User: Before we go through any mutants, can you give me the two sequences?

Expert: The target is the CRISPR-associated protein Cas2 from Prevotellaceae, possibly one domain of it.
Target: MKIFLIIFQSDEEDVRNQLIGRIKGFGSWARISNTAWCIKSDCKNTVDIRDSLKGLLTNNSERLLVLNISDSAWASCYIPKEVTSWLKETN
The starting binder, a 67-residue minibinder, is the first template.
Starting binder: MEEDDDSDGDAEAILAILVDVAKKAMNGDSDLSEDDIEFLLDVIYELAVEFGNDEAIAAYEKYKKKL

Co-folded model of the target and the binder:
């Protein structure tokens, strides 16, 4: 199980809504804000996720970042317990 | 104790993860480009200000100057 953090920025509501809808379709997800989402996935890598979401962007002022935080989330000693509990959930 | 505003614990936890990712990137332990790091720092600042997290704001200012 890999854990990804997806961060995006767009002034276009339609673009933001399409990104959110596709993010929810990747699997188990957690919303941090309107523009920052976590997902858990077995079958996709960072590039697959980024390419799928990048196709929804409509202009060069829009920004997208996909981070694999699987190792960072487990290695960091300052991650709050509540996030750690969600991240440690298996299946 | 309100519905949507009571999730700040989870968002603040993600802020801590973002700061850790940025710390590793500034130490050269990351594959992120400078453009990716700049966007990451902007997100950290936005969240840190929203939650009043002075430590994350200080991290932003430190890393932004190095960029």
């Amino acid at each position: 199980m890999k854990i990804f953090l997806i961060i995006f920025q767009s002034d276009e509501e339609d673009v933001r809504n399409q990104l959110i809808g596709r993010i929810k379709g990747f699997g188990s997800w957690a919303r941090i804000s309107n523009t920052a989402w976590c997902i858990k996935s077995d079958c996709k890598n960072t590039v697959d996720i980024r390419d799928s979401l990048k196709g929804l962007l409509t202009n060069n002022s829009e920004r997208l970042l996909v981070l694999n935080i699987s190792d960072s989330a487990w290695a960091s000693c300052y991650i709050p317990k509540e996030v750690t509990s969600w991240l440690k959930e298996t299946n | 104790m309100e519905e949507d505003d009571d999730s700040d614990g989870d968002a603040e936890a993600i802020l801590a993860i973002l700061v850790d990712v940025a710390k590793k990137a500034m130490n050269g332990d990351s594959d992120l480009s400078e453009d990716d790091i700049e966007f990451l720092l902007d997100v950290i600042y936005e969240l840190a200000v929203e939650f009043g997290n002075d430590e994350a704001i200080a991290a932003y200012e430190k890393y932004k100057k190095k960029l």

User: Where does the binder sit?

Expert: Two binder helices cover a greasy sheet on the target. On helix 1, I14 meets target I32, I17 meets I69 and I79, and L18 meets L5 and I7. On helix 2, F39 spreads over I7, F8, Q9, R63, L64 and L65, L40 touches L65, V43 touches I7, and D42 forms a salt bridge with R63. Poses and verdicts alike come from computation; nothing here was measured in a lab.

User: What does D20L/D35E/L40I do to the binder's predicted affinity for the target?

Expert: It lowers it, by prediction, so the template stays. D20 on helix 1 only grazes target S72, and D35 on helix 2 has no steady contact. L40 does rest on L65, and isoleucine is just as greasy but shaped differently. The mutant has no pose trustworthy enough to read new contacts from, so the old ones don't explain the loss or single out a swap.

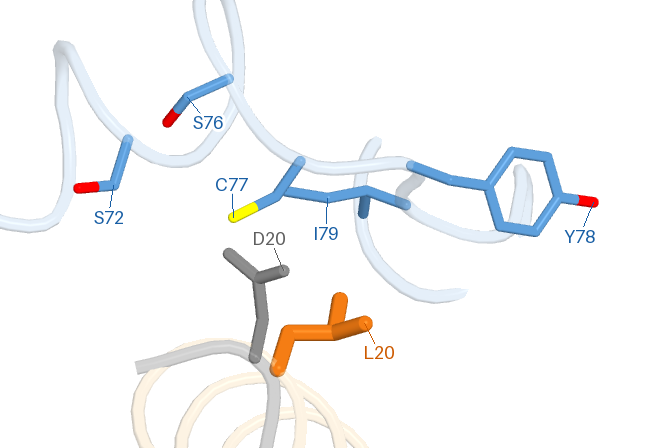
Close-up of D20L near target S72, S76, C77, Y78 and I79, with the old side chain gray, the new one orange and the target blue. Here and below, any dashes link polar atoms that lie close in one sampled model; the text goes by what most predictions agree on, which may be fewer bonds.

User: Does A11W/L18A/F39W/D42L strengthen the predicted binding of the binder to the target?

Expert: No, binding is predicted to get much weaker, and the template stays. A11 has no steady contact, but the other three positions all work in the template: L18 packs against L5 and I7, F39 covers the sheet, and D42 pairs with R63. Alanine is small and leucine has no charge, so lost packing and a lost salt bridge probably both hurt. The prediction finds no reliable pose, and the swaps can't be separated.

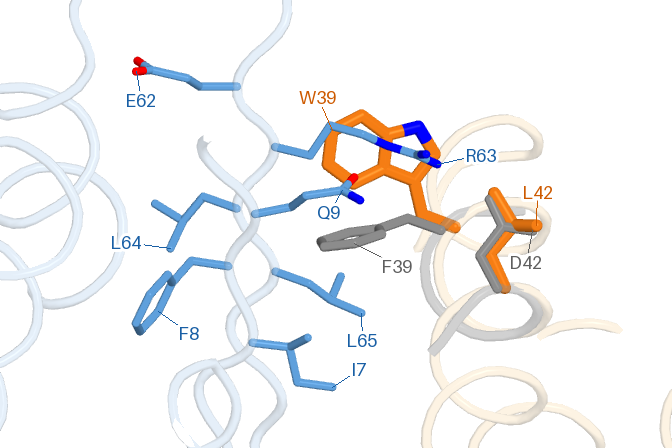
Close-up of F39W and D42L, laid onto the earlier design's pose, near target I7, F8, Q9, E62, R63, L64 and L65.

User: Choose one label for D4E/A13F/F39L/V43E: beneficial, detrimental, or neutral.

Expert: Beneficial, by prediction, and this mutant becomes the template. On helix 1, A13 had merely brushed P80; F13 packs against W74, I79 and P80. On helix 2, L39 keeps most of F39's contacts but gives up F8, while E43 still touches I7 and adds a hydrogen bond to T35. E4, in the loop before helix 1, has no steady contact. The pose also shifts, bringing D10 against L87 and costing V21 its contact with L67. The larger side chain at 13 plausibly helps, but the four swaps came together.

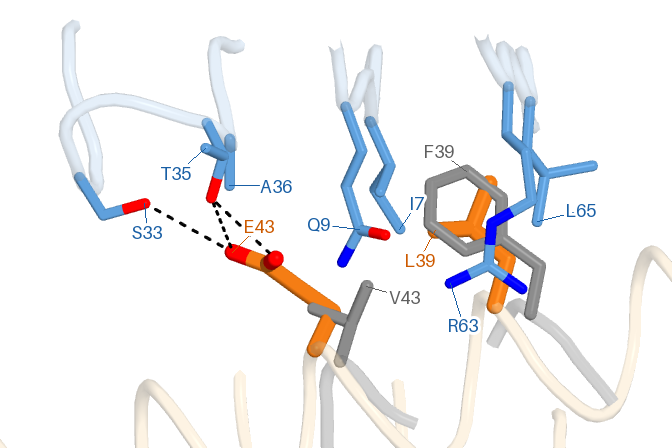
Close-up of F39L and V43E near target I7, Q9, S33, T35, A36, R63 and L65.

User: Would you kindly let me know whether E2N/D10L/E50R is predicted to be an improvement on the template?

Expert: Yes, a large improvement, and it becomes the template. At the start of helix 1, D10 had been an acid lying against L87; L10 covers I32, W86 and L87, a better match for greasy neighbors. In the loop, N2 trades E2's salt bridge with K24 for a hydrogen bond to the backbone of W29. On helix 2, R50 gains a hydrogen bond to the backbone of I32. Nearby, E4 now packs on W29 and D6 pairs with R31, though F13 loses W74 and P80. The gain belongs to the set, with D10L a likely contributor.

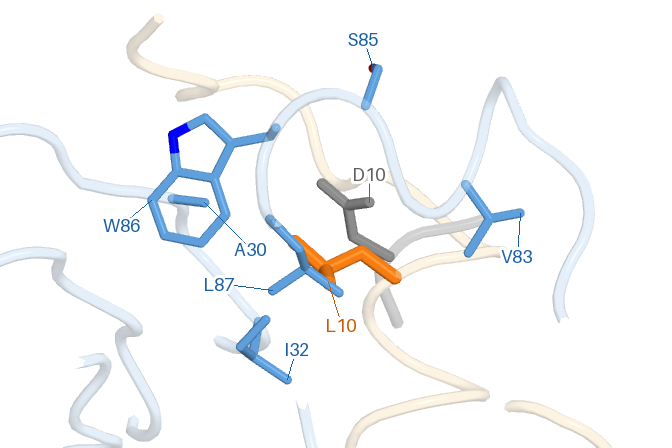
Close-up of D10L near target A30, I32, V83, S85, W86 and L87.

User: Is E4L/I14L/L39M/E43N predicted to bind the target weaker than the template, or stronger?

Expert: Much weaker, by prediction, so the template stays. E4 holds a salt bridge with K24 and packs on W29. L4 reaches A30, E82, V83 and W86 instead, but it has no charge to offer K24, which may be part of the cost. On helix 1, L14 keeps I14's contacts with L5 and I32. On helix 2, M39 still covers much of the sheet, while N43 keeps I7 but loses A36 and the hydrogen bonds to S33 and T35.

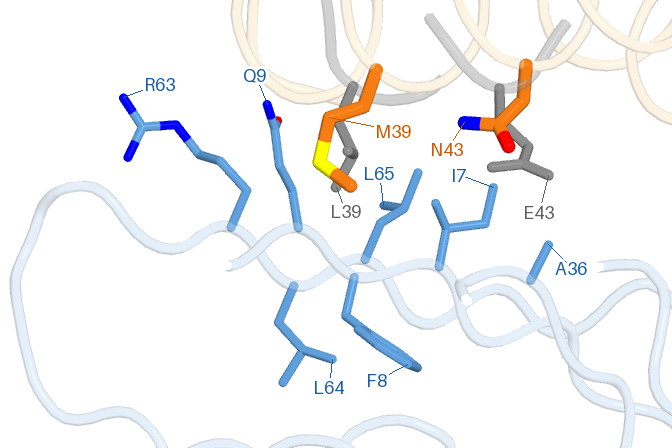
Close-up of L39M and E43N near target I7, F8, Q9, A36, R63, L64 and L65.

User: What does D6S/L39K/E46R do to the binder's predicted affinity?

Expert: It lowers it sharply, by prediction, and the template stays. D6 in the loop forms a salt bridge with R31, which uncharged serine cannot do. L39 on helix 2 lies over I7, L64 and L65 and beside R63, so a lysine there probably suffers from both the greasy surface and the like charge. E46, also on helix 2, hydrogen-bonds to T35. With no dependable pose for the mutant, the blame can't be divided.

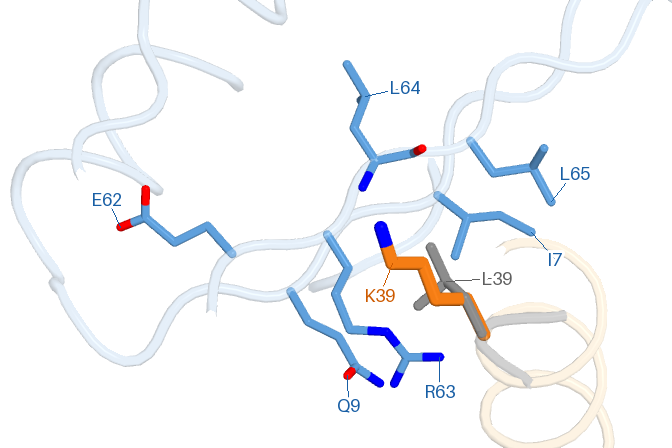
Close-up of L39K, laid onto the earlier design's pose, near target I7, Q9, E62, R63, L64 and L65.

User: Does S7N/D20R strengthen the predicted binding?

Expert: No, binding is predicted to stay about the same, and the template is kept. In the loop, S7 has no steady contact, whereas N7 packs on R31 and hydrogen-bonds to its backbone. On helix 1, position 20 has no steady partner with either residue. Those added N7 contacts evidently don't amount to a clear gain.

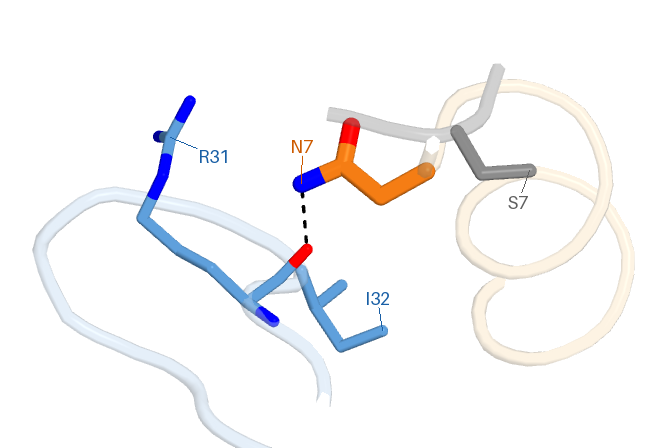
Close-up of S7N near target R31 and I32.

User: Choose one label for D5E/L40I/E43R/L47F: beneficial, detrimental, or neutral.

Expert: Detrimental, by a wide predicted margin; the template stays. D5 in the loop and L40 on helix 2 make only light contact. Farther along helix 2, E43 touches I7 and A36 and hydrogen-bonds to S33 and T35, and L47 packs on I32. E43R reverses a charge and L47F adds bulk, so either might disturb the fit. No believable pose emerges, and nothing here isolates the culprit.

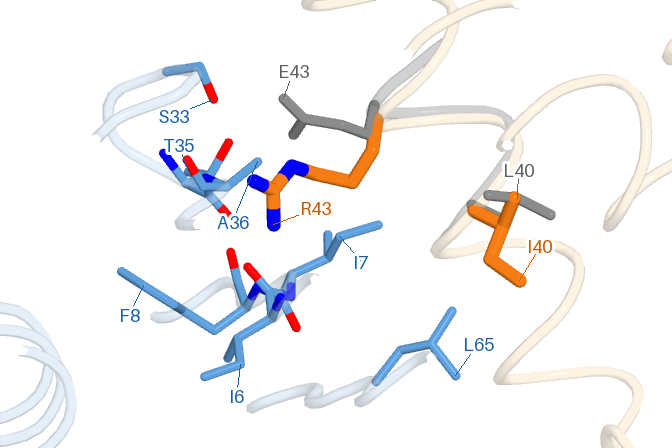
Close-up of E43R and L40I, laid onto the earlier design's pose, near target I6, I7, F8, S33, T35, A36 and L65.

User: With respect to the target, is E4M/L39M/R50N predicted to be an improvement on the template?

Expert: No, a large step backward, so the template stays. M39 keeps all of L39's contacts and even adds F8, so lost packing there doesn't explain the result. M4 lands on A30, E82, V83 and W86, but gives up the K24 salt bridge, much as L4 did. On helix 2, N50 loses R50's hydrogen bond to the backbone of I32. The lost polar contacts are the likelier reason, though the swaps remain tangled.

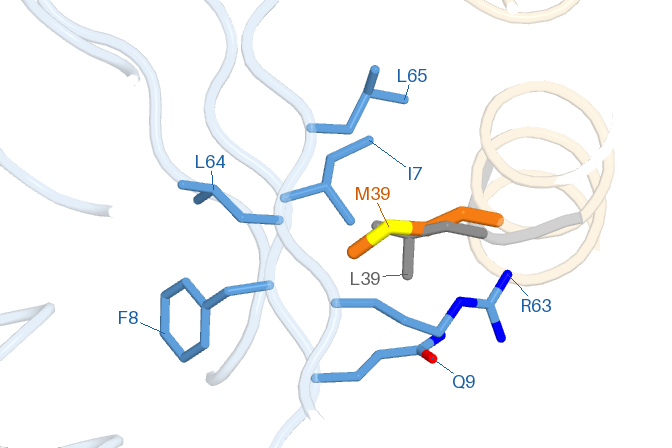
Close-up of L39M near target I7, F8, Q9, R63, L64 and L65.

User: Is A11S/F13V/L39F/E46F predicted to bind weaker than the template, or stronger?

Expert: Much weaker, by prediction, and the template stays. On helix 1, F13 packs against A73, S76, I79, V83 and L87; the smaller V13 keeps only I79, a plausible cause. S11 gains a hydrogen bond to the backbone of I32. On helix 2, F39 holds L39's contacts and adds F8, but F46 loses E46's hydrogen bond to T35. The good contacts at 11 and 39 don't rescue the set.

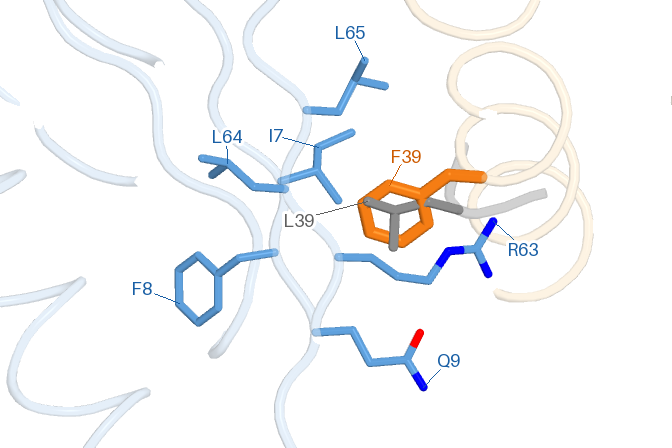
Close-up of L39F near target I7, F8, Q9, R63, L64 and L65.

User: What does M1S/S7N do to the binder's predicted affinity?

Expert: It raises it, by prediction, and this mutant becomes the template. At the start of the loop, M1 packs on W86 and its backbone hydrogen-bonds there. S1 instead hydrogen-bonds to E89, with its backbone bonded to S28. N7 only brushes R31. Since S7N made no clear difference alongside D20R, M1S may matter more, perhaps because a small polar residue suits E89, but it wasn't tried alone.

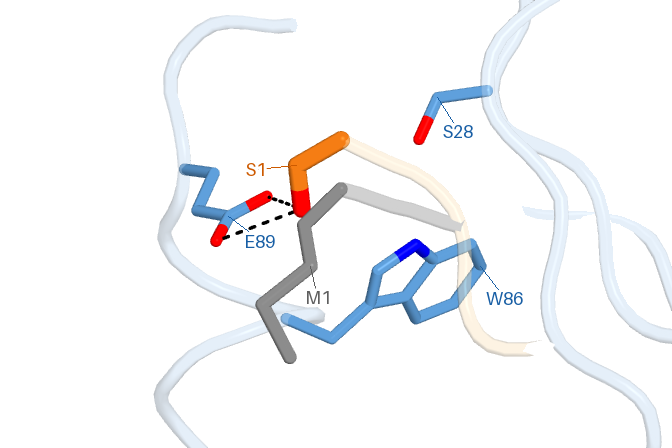
Close-up of M1S near target S28, W86 and E89.

User: Does D5M/I17V/L39Q/L40Y strengthen the predicted binding?

Expert: No, binding is predicted to get much weaker, and the template stays. D5 in the loop just grazes R31. On helix 1, I17 packs on I69 and S72, and valine is slightly smaller. On helix 2, L39 covers the greasy sheet, where glutamine's polar end is probably a poor match; L40 beside it touches I7, L65 and L67 lightly. The pose is again unreliable, so this can't be pinned on one swap.

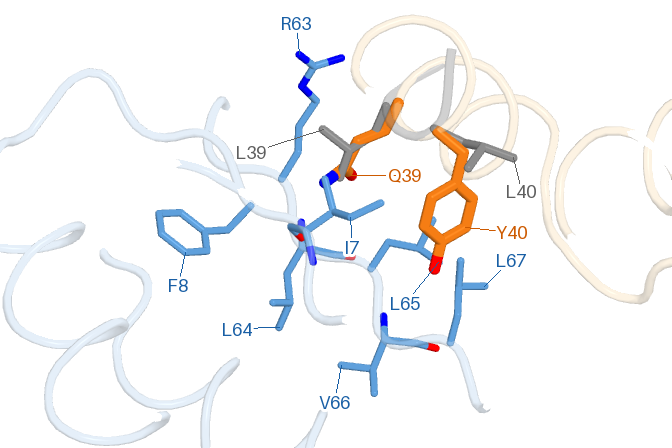
Close-up of L39Q and L40Y, laid onto the earlier design's pose, near target I7, F8, R63, L64, L65, V66 and L67.

User: Choose one label for E3Y/D6P: beneficial, detrimental, or neutral.

Expert: Neutral, by prediction, so the template is kept. Both positions are in the loop. Y3 keeps E3's backbone pairing with W29 and R31 and its packing on A30 and W86, and adds a hydrogen bond to E89. P6 still packs on R31 but, being uncharged, loses D6's salt bridge. The gain and the loss may roughly cancel.

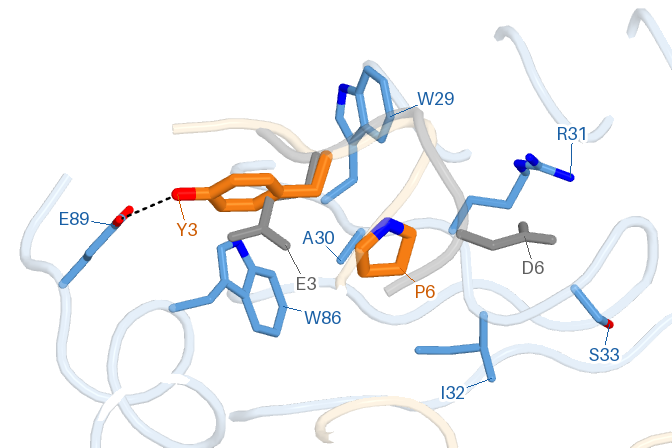
Close-up of E3Y and D6P near target W29, A30, R31, I32, S33, W86 and E89.

User: Is S1N/G9W predicted to be an improvement on the template?

Expert: No, a step backward, and the template stays. N1 abandons S28 and E89 for W29, where N2 had been, while N2 moves to A30 and E3 takes up a salt bridge with K24. At the start of helix 1, G9 barely reaches V83, but W9 packs on E82, V83 and W86. So added contact doesn't bring a better result; the rearranged loop may be the cost.

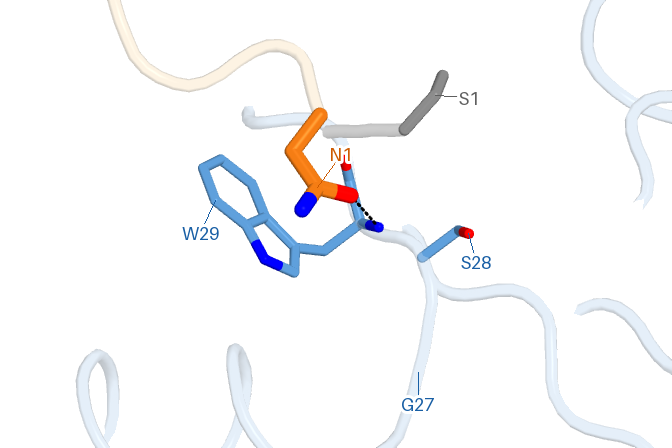
Close-up of S1N near target G27, S28 and W29, with the old binder laid onto the new pose.

User: Is I17L/L47F predicted to bind weaker than the template, or stronger?

Expert: Much weaker, by prediction, so the template stays. I17 on helix 1 packs on I69 and S72, and L47 on helix 2 packs on I32. Both swaps stay greasy but change shape or size, which suggests a tight fit at one site or both. The predicted pose is too uncertain to say which.

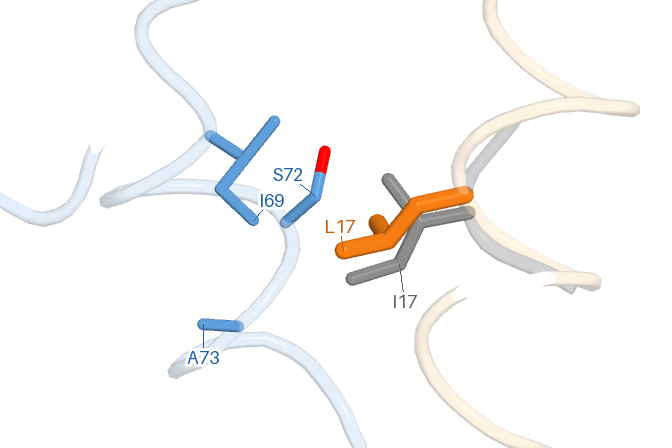
Close-up of I17L, laid onto the earlier design's pose, near target I69, S72 and A73.

User: What does E3Y/D20R/K66L do to the binder's predicted affinity?

Expert: Nothing meaningful; predicted affinity holds steady, and the template stays. Y3 keeps E3's backbone pairing and packing, this time without a bond to E89. On helix 1, R20 only brushes S72, and position 66, near the binder's far end, has no steady contact before or after. Little changes at the interface, which fits the verdict.

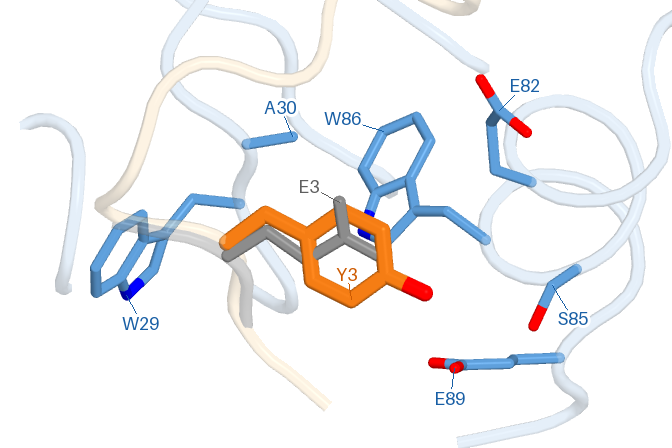
Close-up of E3Y near target W29, A30, E82, S85, W86 and E89.

User: Which design is the best overall?

Expert: The M1S/S7N mutant, which also carries E2N, D4E, D10L, A13F, F39L, V43E and E50R. It is predicted to bind far better than the starting binder; whether it really binds is unknown.
Final binder: SNEEDDNDGLAEFILAILVDVAKKAMNGDSDLSEDDIELLLDEIYELAVRFGNDEAIAAYEKYKKKL

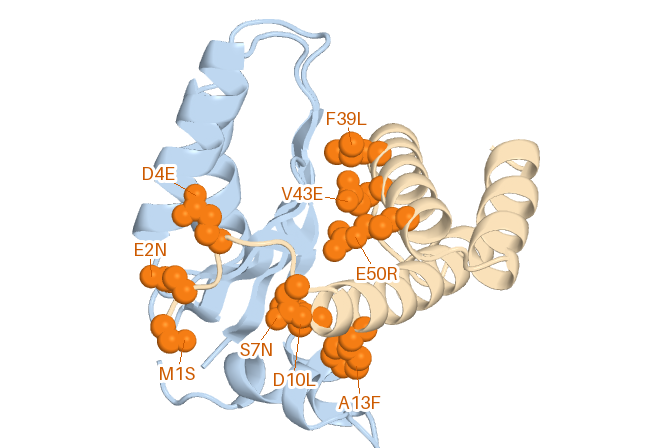
The whole final complex, with the target pale blue, the binder pale orange, and side chains that differ from the start as orange spheres.

User: So what does this target want from a binder?

Expert: The predictions favor greasy side chains on helix 1: L10 against I32, W86 and L87, a large F13 against the A73 to L87 patch, and I14, I17 and L18 beside them. Swaps at 17 to valine or leucine appear only in losing sets, so that spot may be fussy about shape.

On helix 2, they favor L39 over I7, L64 and L65, with L47 on I32. Lysine and glutamine at 39 come with large predicted losses, but so do methionine and phenylalanine, which keep the packing, so leucine's advantage there isn't proven. L47F also appears only in losing sets.

Around that core, the target calls for matched polar partners: acids at E4 for K24, D42 for R63, and E43 and E46 near T35, plus R50 for the backbone of I32. Replacements for these residues all sit in losing sets, though never alone. The loop's start favors S1 and N2, while position 3 tolerates tyrosine.

What to avoid is greasy replacements for E4, a positive charge over the sheet at 39, and extra bulk added merely to gain contact, since more contact didn't reliably mean a better prediction.